Target, large ribosomal subunit protein uL14m from Schizosaccharomyces pombe: MIGLKGILKVIDNSGATLAECIRVVRAGKFASLGDEVVVVVKKARSGSSVTAANKVKRGDIHHAIIVRTKSPVRRPDGRYVRFDDNACVLVNKECEPLGTRILSVVANELRTKHHTKIASLAPRTI

Starting antibody Fv, with heavy and light chains each numbered sequentially: VH: QVQLVQSGAEVKKPGASVKVSCKASGYTDDNLLIHWVRQAPGQGLEWMGYILIDDDGTKYNEKFKGKATMTSDTSASTAYMELSSLRSDDTAVYYCARSNDDYFETLDYWGQGTTVTVSS VL: DIVMTQSPSTLSASVGDRVTITCKASQSLSGTDAWYQQKPGKAPKLLISDGSNLQSGVPSRFSGSGSGTEFTLTISSLQPDDFATYFCQQWYNNRTTFGQGTKLEIK

Modelled complex:
């Protein structure tokens, strides 16, 4: 689960590489897979390595969808899933990705939480 | 209840500097993002930038880079804005403001304003 | 940079009138827009967020609408308390821009 000051790897091609959670969008202190958070970009690629469409810079405030967590998440069949890291994808107000690609795996829970655009842009869901 | 309380009015000569404070109270558990907005006499509102108190992350309106420096003191829940090399056209009321919405895009809490007067 | 242009700059009206204030952006944006009321010597007060969301405590005679490049604030029946200066605001690409303001005066 991700709370305030939680660090997230950004796995899209928006230009950001690292982000910090500054608010959980819904009421409550923690966010999990498929939840929306507000982040500040902590690290970003230099301008020469970023597409012109979405030039995200250090210090920018964006919304993000959590796509992987180290915390276990229970699935309907009684199994638990957890990842080796905490990761997110940056989105606009319509929860559409800021980037054009997602560079690694995302949790399958994104589909059941109606983030099908993000799930479809990822190379795999697990 | 969220409140933003700013430091008192300042009168300065050209070439001096001034530091305006904005103390937040009634805040419970979120990171505090403070916007700075100026209003020259008889003029409209001009956004100067924002600072994230807990992280010192800043974003400036390009017009005010080099003029304004935003800093903070997390333990005091206070944001600061310093204006350097003051000129008579820096005479204005300076507001701090914040938002409670999830997007930080609108300003629903405002400080009372700090009048900075630059005169010879 | 995005320029926000309000019209009119000054508007004279009587109590009971319906008034409309318009704000135009220099580009069509999918950003957020808001409206503020400011009385002399006071800080601005948020009236409407996200185009049409009326803030708590704001009378229902205030409404906002519009999309793309044009946004409006409408007051359906002016009251004495409504004579003030009004500003539009747009947030886009981690920047805020305000319109130049509309002063609403008693006719």
């Amino acid at each position: 689960m991700i709370g305030l000051k939680g660090i997230l790897k950004v796995i899209d091609n928006s230009g950001a590489t690292l982000a910090e959670c500054i608010r959980v969008v819904r009421a409550g202190k923690f966010a999990s897979l498929g939840d929306e958070v507000v982040v500040v970009v902590k690290k970003a690629r230099s301008g020469s390595s970023v597409t012109a469409a979405n030039k995200v810079k250090r210090g920018d405030i964006h919304h993000a969808i959590i796509v992987r967590t180290k915390s276990p998440v229970r699935r309907p069949d009684g199994r638990y899933v957890r990842f080796d890291d905490n990761a997110c994808v940056l989105v606009n107000k319509e929860c559409e990705p800021l980037g054009t690609r997602i560079l690694s795996v995302v949790a399958n829970e994104l589909r059941t939480k109606h983030h099908t655009k993000i799930a479809s842009l990822a190379p795999r869901t697990i | 209840q969220v409140q933003l309380v700013q430091s008192g009015a300042e009168v300065k000569k050209p070439g001096a500097s001034v530091k305006v404070s904005c103390k937040a109270s009634g805040y419970t558990d979120d990171n505090l993002l403070i916007h700075w907005v100026r209003q020259a006499p008889g003029q409209g509102l001009e956004w100067m930038g924002y600072i994230l108190i807990d992280d010192d992350g800043t974003k400036y309106n390009e017009k005010f880079k080099g003029k304004a420096t935003m800093t903070s003191d997390t333990s005091a829940s206070t944001a600061y804005m310093e204006l350097s090399s003051l000129r008579s056209d820096d005479t204005a009321v300076y507001y701090c403001a914040r938002s409670n919405d999830d997007y930080f895009e609108t300003l629903d809490y405002w400080g009372q304003g700090t009048t900075v007067t630059v005169s010879s | 940079d995005i320029v926000m242009t309000q019209s009119p700059s000054t508007l004279s009206a009587s109590v009971g009138d319906r008034v409309t204030i318009t704000c135009k952006a220099s580009q069509s944006l999918s950003g957020t827009d808001a409206w503020y009321q400011q009385k002399p010597g006071k800080a601005p007060k948020l009236l409407i967020s996200d185009g049409s969301n009326l803030q708590s405590g704001v009378p229902s005679r205030f409404s906002g609408s519009g999309s793309g490049t044009e946004f409006t604030l409408t007051i359906s029946s002016l009251q004495p308390d409504d004579f003030a200066t009004y500003f539009c605001q747009q947030w886009y690409n981690n920047r805020t821009t305000f319109g130049q303001g509309t002063k609403l005066e008693i006719k």

All structures and outcomes here are computed predictions, not laboratory measurements.

## Trial 1

Q: Does heavy p.Asn31Thr + heavy p.Tyr103Asp improve binding to the target?

A: No, predicted binding is roughly unchanged. The substitutions exchange one small polar residue for another in CDR-H1 and an aromatic ring for an acid in CDR-H3. Neither design is placed reliably on the target, so contacts cannot be compared. The start remains the best design so far.

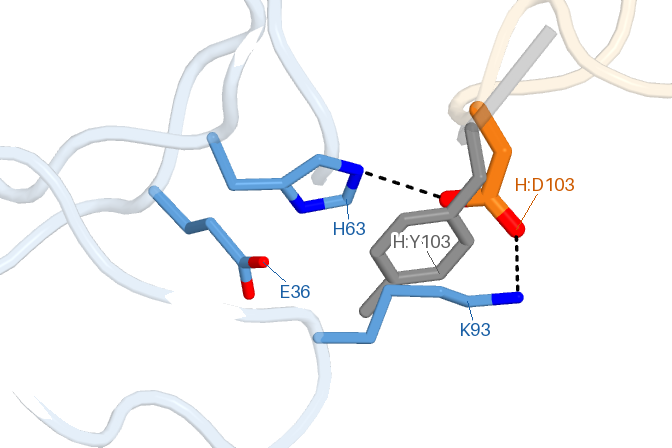
Heavy p.Tyr103Asp, with the old side chain in gray, the new one in orange, and target Glu36, His63 and Lys93 in blue. These views use one predicted model apiece and draw its polar contacts as dashes; the text counts only contacts that most of the models share.

## Trial 2

Q: What does heavy p.Asn100Trp + light p.Thr32Met do to binding?

A: It probably impairs predicted binding. CDR-H3 and CDR-L1 each receive a larger, more hydrophobic side chain, but no dependable docking emerges to explain the result. The pair is dropped.

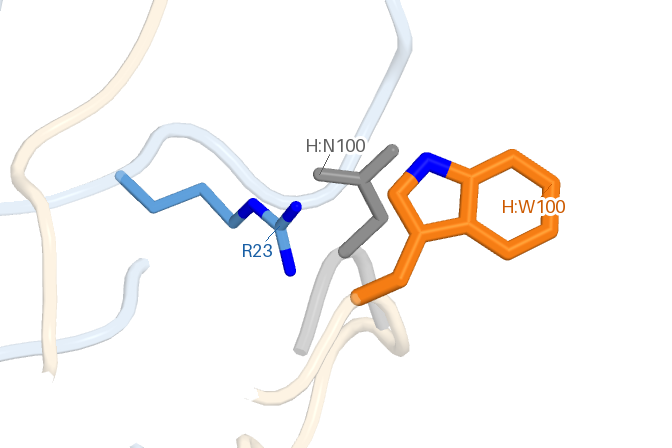
Heavy p.Asn100Trp, with target Arg23.

## Trial 3

Q: Should heavy p.Asp29Ile + light p.Asn94His be considered a gain-of-binding variant?

A: No, it is predicted to lose binding. A CDR-H1 acid becomes hydrophobic and a CDR-L3 amide becomes an imidazole ring. With the antibody's placement still uncertain, the loss cannot be traced to a contact.

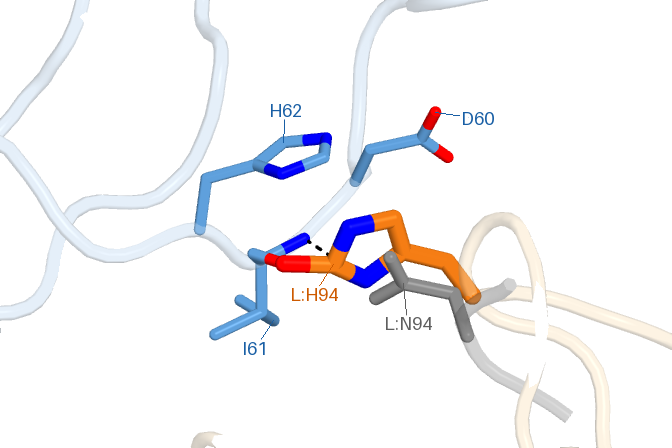
Light p.Asn94His, with target Asp60, Ile61 and His62.

## Trial 4

Q: Does heavy p.Asn100Glu + heavy p.Tyr103Glu improve binding?

A: No, it probably makes modelled binding worse. Both substitutions add negative charge to CDR-H3, but there is no trustworthy complex to show what those acids meet.

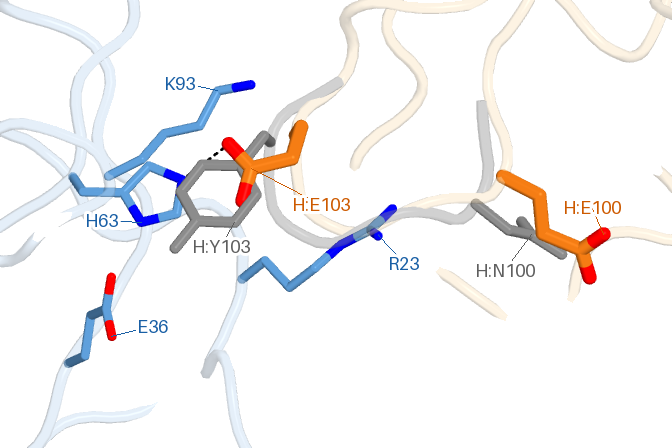
Heavy p.Asn100Glu + heavy p.Tyr103Glu, with target Arg23, Glu36, His63 and Lys93.

## Trial 5

Q: How does heavy p.Asp101Glu + light p.Thr32Asp affect binding?

A: It leaves predicted binding about the same. Lengthening an acid in CDR-H3 while adding one to CDR-L1 does not settle where the antibody sits, and the start is retained.

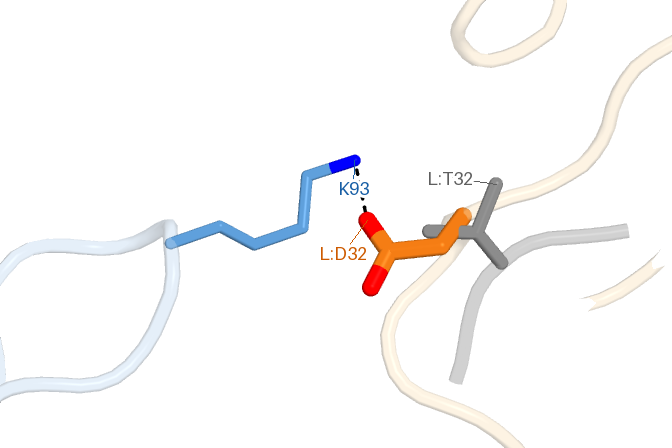
Light p.Thr32Asp, with target Lys93.

## Trial 6

Q: Is heavy p.Asp102Ile + light p.Thr32Leu a gain-of-binding variant?

A: No, it probably loses binding in the prediction. Branched hydrocarbons replace a CDR-H3 acid and a small polar CDR-L1 residue. The interface remains undefined, and neither substitution can be blamed individually.

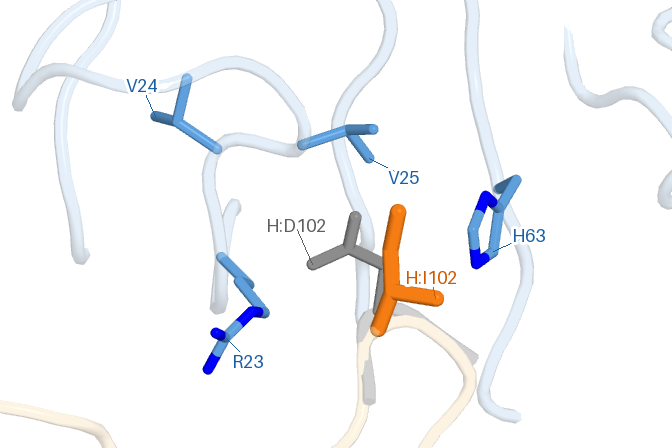
Heavy p.Asp102Ile, with target Arg23, Val24, Val25 and His63.

## Trial 7

Q: Does heavy p.Lys59Tyr + heavy p.Asn100Trp improve binding?

A: No, it makes predicted binding worse. CDR-H2 loses a positive charge, and both it and CDR-H3 gain aromatic bulk. Heavy Trp100 again appears in an unfavorable pair, hinting that it fits poorly, though no reliable contacts confirm this.

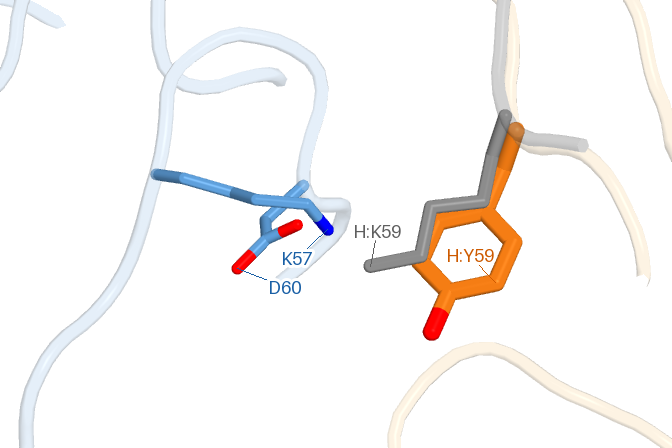
Heavy p.Lys59Tyr, with target Lys57 and Asp60.

## Trial 8

Q: What does heavy p.Tyr103Asp + heavy p.Phe104Tyr do to binding?

A: It leaves computed binding essentially unchanged. One CDR-H3 ring gives way to an acid and its neighbor gains a hydroxyl, with the docking still unresolved. The start is still the best design so far.

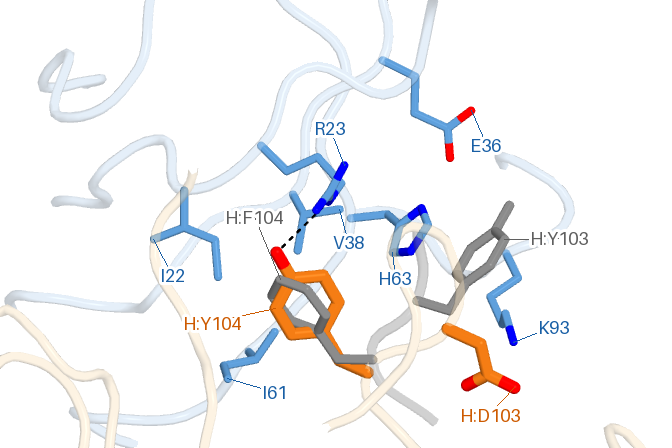
Heavy p.Tyr103Asp + heavy p.Phe104Tyr, with target residues including Val38, Ile61, His63 and Lys93.

## Trial 9

Q: Should heavy p.Asn100Ala + heavy p.Tyr103Asn be considered a gain-of-binding variant?

A: Yes, it is predicted to gain binding. The antibody now takes a defined position, where the backbone of heavy Ala100 hydrogen-bonds to target Arg23 and heavy Asn103 hydrogen-bonds to target Lys93. Smaller, uncharged side chains may let CDR-H3 settle in a way the bulky or acidic ones tried earlier do not, although their separate contributions are unknown. Both substitutions are carried forward.

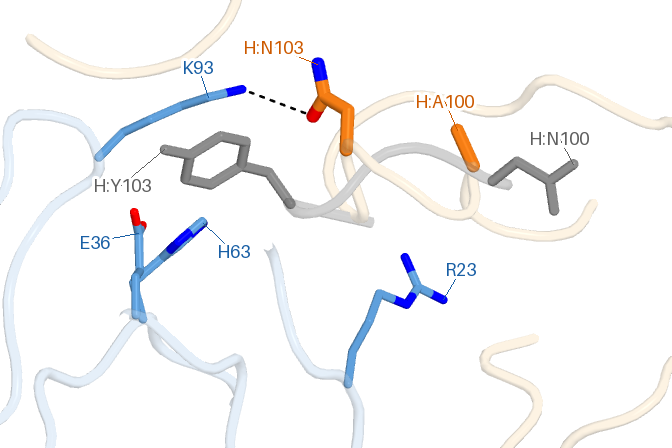
Heavy p.Asn100Ala + heavy p.Tyr103Asn, with target Arg23, Glu36, His63 and Lys93.

## Trial 10

Q: Does heavy p.Asp55Phe + heavy p.Asp102Ile improve binding?

A: Yes, predicted binding improves greatly. In CDR-H2, heavy Asp55 forms a salt bridge with target Lys42 but lies near the like charge of target Glu20. Phenylalanine gives up that bridge, removes the repulsion and rests against target strand residues Lys5, Glu20 and Ile22. In CDR-H3, heavy Asp102 only grazes target Arg23 and Val25, whereas isoleucine packs against them. Heavy Leu52 also gains contact with target Ile61.

This surface seems to prefer nonpolar cover to acids, plausibly because even its charged residues offer hydrocarbon stems. Both substitutions are kept, but the credit cannot be divided; heavy Ile102 brings no gain with a different partner and background in trial 6.

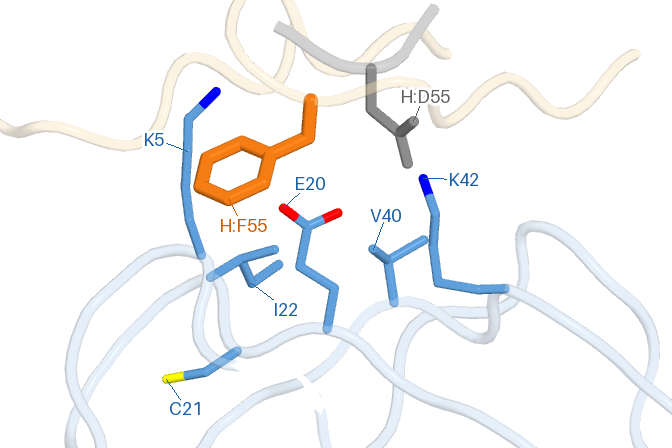
Heavy p.Asp55Phe, with target residues including Lys5, Glu20, Ile22 and Lys42.

## Trial 11

Q: What does light p.Asp50Thr + light p.Asn94Ile do to binding?

A: It severely impairs predicted binding. In CDR-L2, threonine cannot replace the salt bridge from light Asp50 to target Lys93. In CDR-L3, light Asn94 hydrogen-bonds to target His62 and the backbone of target Ile61, while isoleucine merely leans on Ile61. Heavy Phe104 also loses its packing there. The lost polar pairings likely outweigh a new backbone hydrogen bond from heavy Phe55 to target Lys42. The trial 10 design stays.

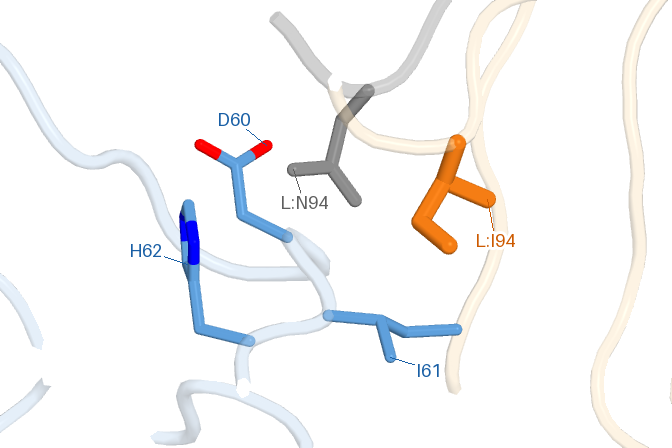
Light p.Asn94Ile, with target Asp60, Ile61 and His62.

## Trial 12

Q: Does heavy p.Phe55Asn + heavy p.Asn103Leu count as a gain-of-binding variant?

A: No, it shows a large predicted loss. Heavy Asn55 hydrogen-bonds to target Glu20 but lacks the ring's reach across target Lys5 and Ile22. Heavy Leu103 lies against target His63 and Lys93, without asparagine's hydrogen bond to His63. Heavy Asp54 also trades its salt bridge and backbone hydrogen bond with target Lys5 for simple packing. The pair appears to put polarity where packing helps and hydrocarbon where a hydrogen bond helps, and it is discarded.

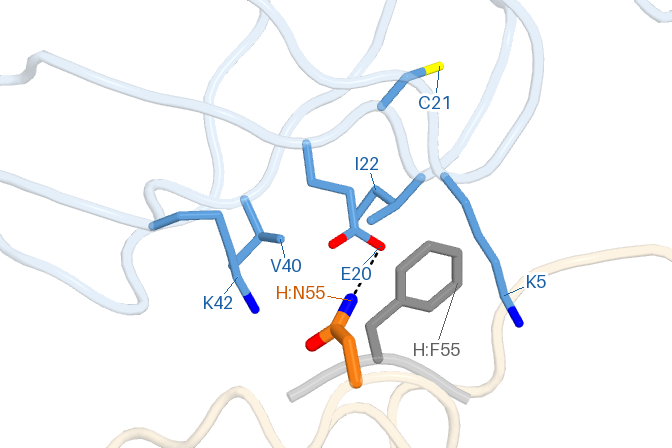
Heavy p.Phe55Asn, with target residues including Lys5, Glu20 and Ile22.

## Trial 13

Q: Does heavy p.Ile102Val + light p.Asn93Gly improve binding?

A: No, it makes modelled binding worse. The shorter heavy Val102 still meets target Arg23 but exchanges target Val25 for Val38. In CDR-L3, glycine removes a glancing contact with target Lys55. Lost cover of target Val25 or a floppier loop could be responsible, despite a hydrogen bond gained between heavy Tyr50 and the target Ile61 backbone. Neither substitution is kept.

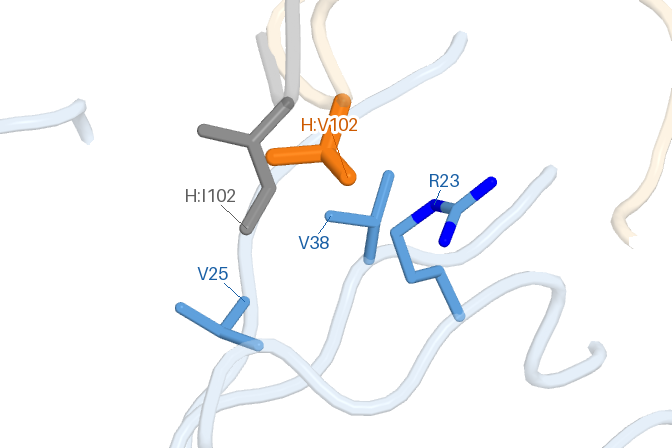
Heavy p.Ile102Val, with target Arg23, Val25 and Val38.

## Trial 14

Q: How does heavy p.Asp29Phe + heavy p.Asn103Asp affect binding?

A: It impairs predicted binding. Heavy position 29 in CDR-H1 makes no lasting target contact in either form. Heavy Asp103 keeps the hydrogen bond to target His63 and adds a salt bridge with target Lys93, while heavy Asp54 loses its bridge to target Lys5. These contacts do not clearly explain the decline, but they show that a new salt bridge is no guarantee of a better design. The pair is dropped.

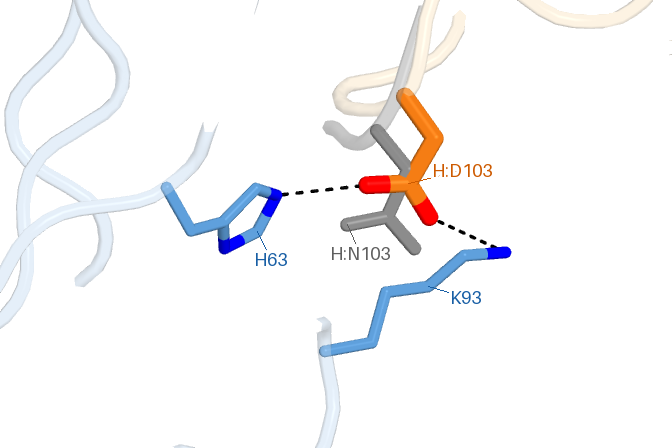
Heavy p.Asn103Asp, with target His63 and Lys93.

## Trial 15

Q: Should heavy p.Phe104Trp + light p.Asn94Leu be considered a gain-of-binding variant?

A: No, computed binding falls sharply. In the best design so far, heavy Phe104 sits against target Val38 and Ile61, and light Asn94 hydrogen-bonds to the target strand at Ile61 and His62. The variant can no longer be placed reliably. Tryptophan may be too large, and leucine's side chain cannot hydrogen-bond, so either could unseat the antibody.

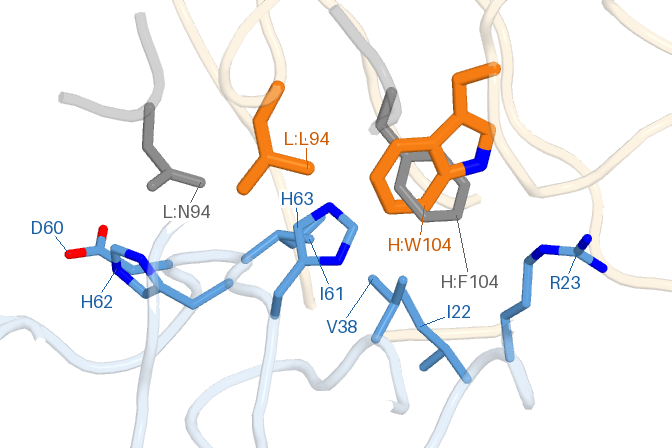
Heavy p.Phe104Trp + light p.Asn94Leu, with target residues including Val38, Ile61 and His62.

## Trial 16

Q: Does heavy p.Leu52Ile + light p.Thr32Glu improve binding?

A: No, predicted binding is probably worse. In CDR-H2, heavy Ile52 keeps leucine's contacts with target Val40 and Ile61 but loses target Ile22. Light Glu32, like threonine, only brushes target Lys93. Heavy Arg98 also comes near the like charge of target Arg23. The altered branching or this repulsion may outweigh gains elsewhere, such as heavy Ile102 meeting target His63. The trial 10 design is retained.

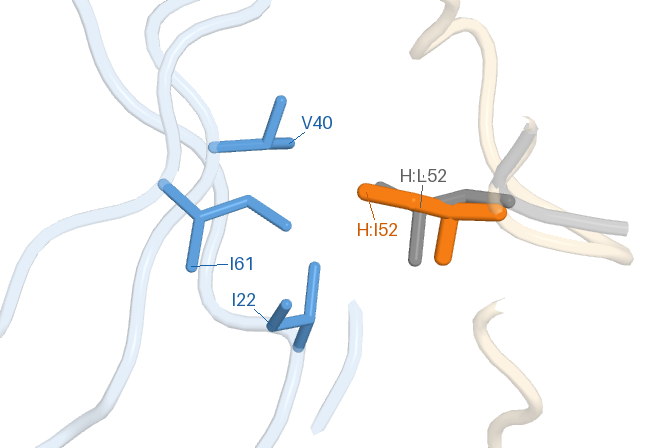
Heavy p.Leu52Ile, with target Ile22, Val40 and Ile61.

## Trial 17

Q: What does heavy p.Lys59Asn + light p.Asn94Phe do to binding?

A: It greatly impairs predicted binding. The salt bridge from heavy Lys59 to target Asp60 disappears. Light Phe94 spreads over target Val38, Ile61, His62 and His63 but forfeits asparagine's hydrogen bonds. The antibody shifts, and heavy Tyr50 and Asp54 lose hydrogen bonds to target Gly59 and Lys5, respectively. The new contacts apparently cannot replace these polar anchors, and the pair is discarded.

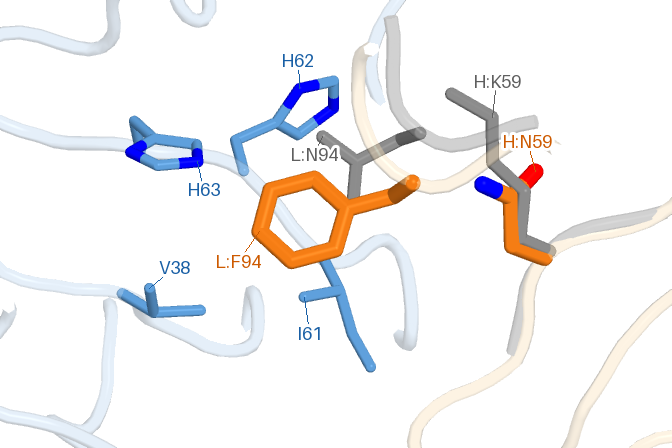
Heavy p.Lys59Asn + light p.Asn94Phe, with the old binder overlaid on the new pose and target Val38, Ile61, His62 and His63 drawn.

## Trial 18

Q: Is heavy p.Gly57Val + heavy p.Asp101Val a gain-of-binding variant?

A: Yes, it is expected to gain binding. In CDR-H2, heavy Gly57 scarcely reaches target Val40, whereas valine nestles against target Val40 and Gly59. In CDR-H3, heavy position 101 exchanges a backbone hydrogen bond to target Arg23 for packing against target Ile22, Arg23 and Val38. Light Asp50 also gains packing with target Lys93. The valines plausibly fill space over the strands' hydrophobic face, though neither is tested alone. Both are kept.

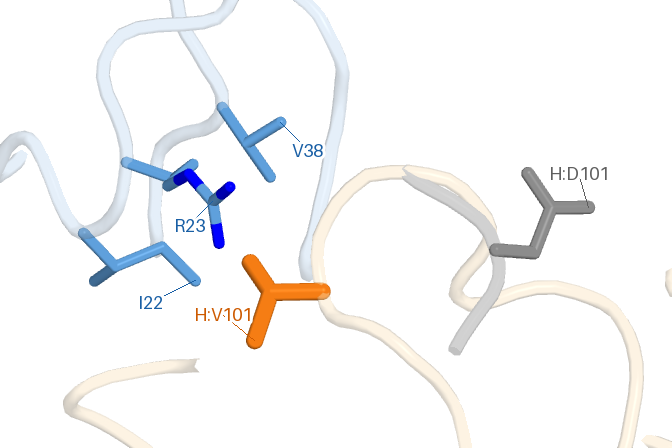
Heavy p.Asp101Val, with the old binder overlaid on the new pose and target Ile22, Arg23 and Val38 drawn.

## What the target wants

The best design overall combines the substitutions of trials 9, 10 and 18. It has a confidently modelled interface and is predicted to bind far better than the start.

Final sequence: VH: QVQLVQSGAEVKKPGASVKVSCKASGYTDDNLLIHWVRQAPGQGLEWMGYILIDFDVTKYNEKFKGKATMTSDTSASTAYMELSSLRSDDTAVYYCARSAVINFETLDYWGQGTTVTVSS VL: DIVMTQSPSTLSASVGDRVTITCKASQSLSGTDAWYQQKPGKAPKLLISDGSNLQSGVPSRFSGSGSGTEFTLTISSLQPDDFATYFCQQWYNNRTTFGQGTKLEIK

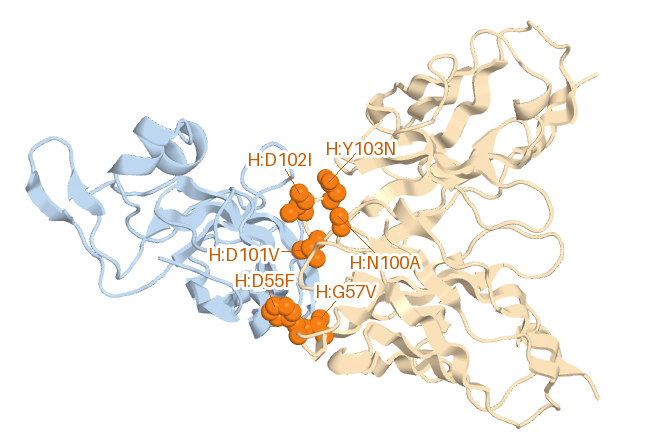
The whole final complex, with the target in pale blue, the binder in pale orange and side chains that differ from the start as orange spheres.

The predictions favor hydrophobic cover over target Ile22, Val25, Val38, Val40 and Ile61. The heavy chain supplies it through aliphatic Leu33, Leu52, Val57, Val101 and Ile102 and aromatic Tyr50, Phe55 and Phe104. A small residue at heavy position 100 appears to suit this arrangement.

Around that core, they favor matched polar partners: heavy Lys59 for target Asp60, and light Asp50, heavy Glu105 and neutral heavy Asn103 for target Lys93. Hydrogen bonds also link heavy Tyr50 to target Gly59, the heavy Asp54 backbone to target Lys5, and light Asn94 to target Ile61 and His62. Every pair that replaces light Asn94 fares worse.

The predictions argue against acids at heavy positions 55, 101 and 102, tryptophan at heavy positions 100 and 104, removing the salt bridges at the rim, and trading hydrogen-bonding asparagines for hydrophobic bulk. Because the substitutions all come in pairs, each preference at a single position remains an inference.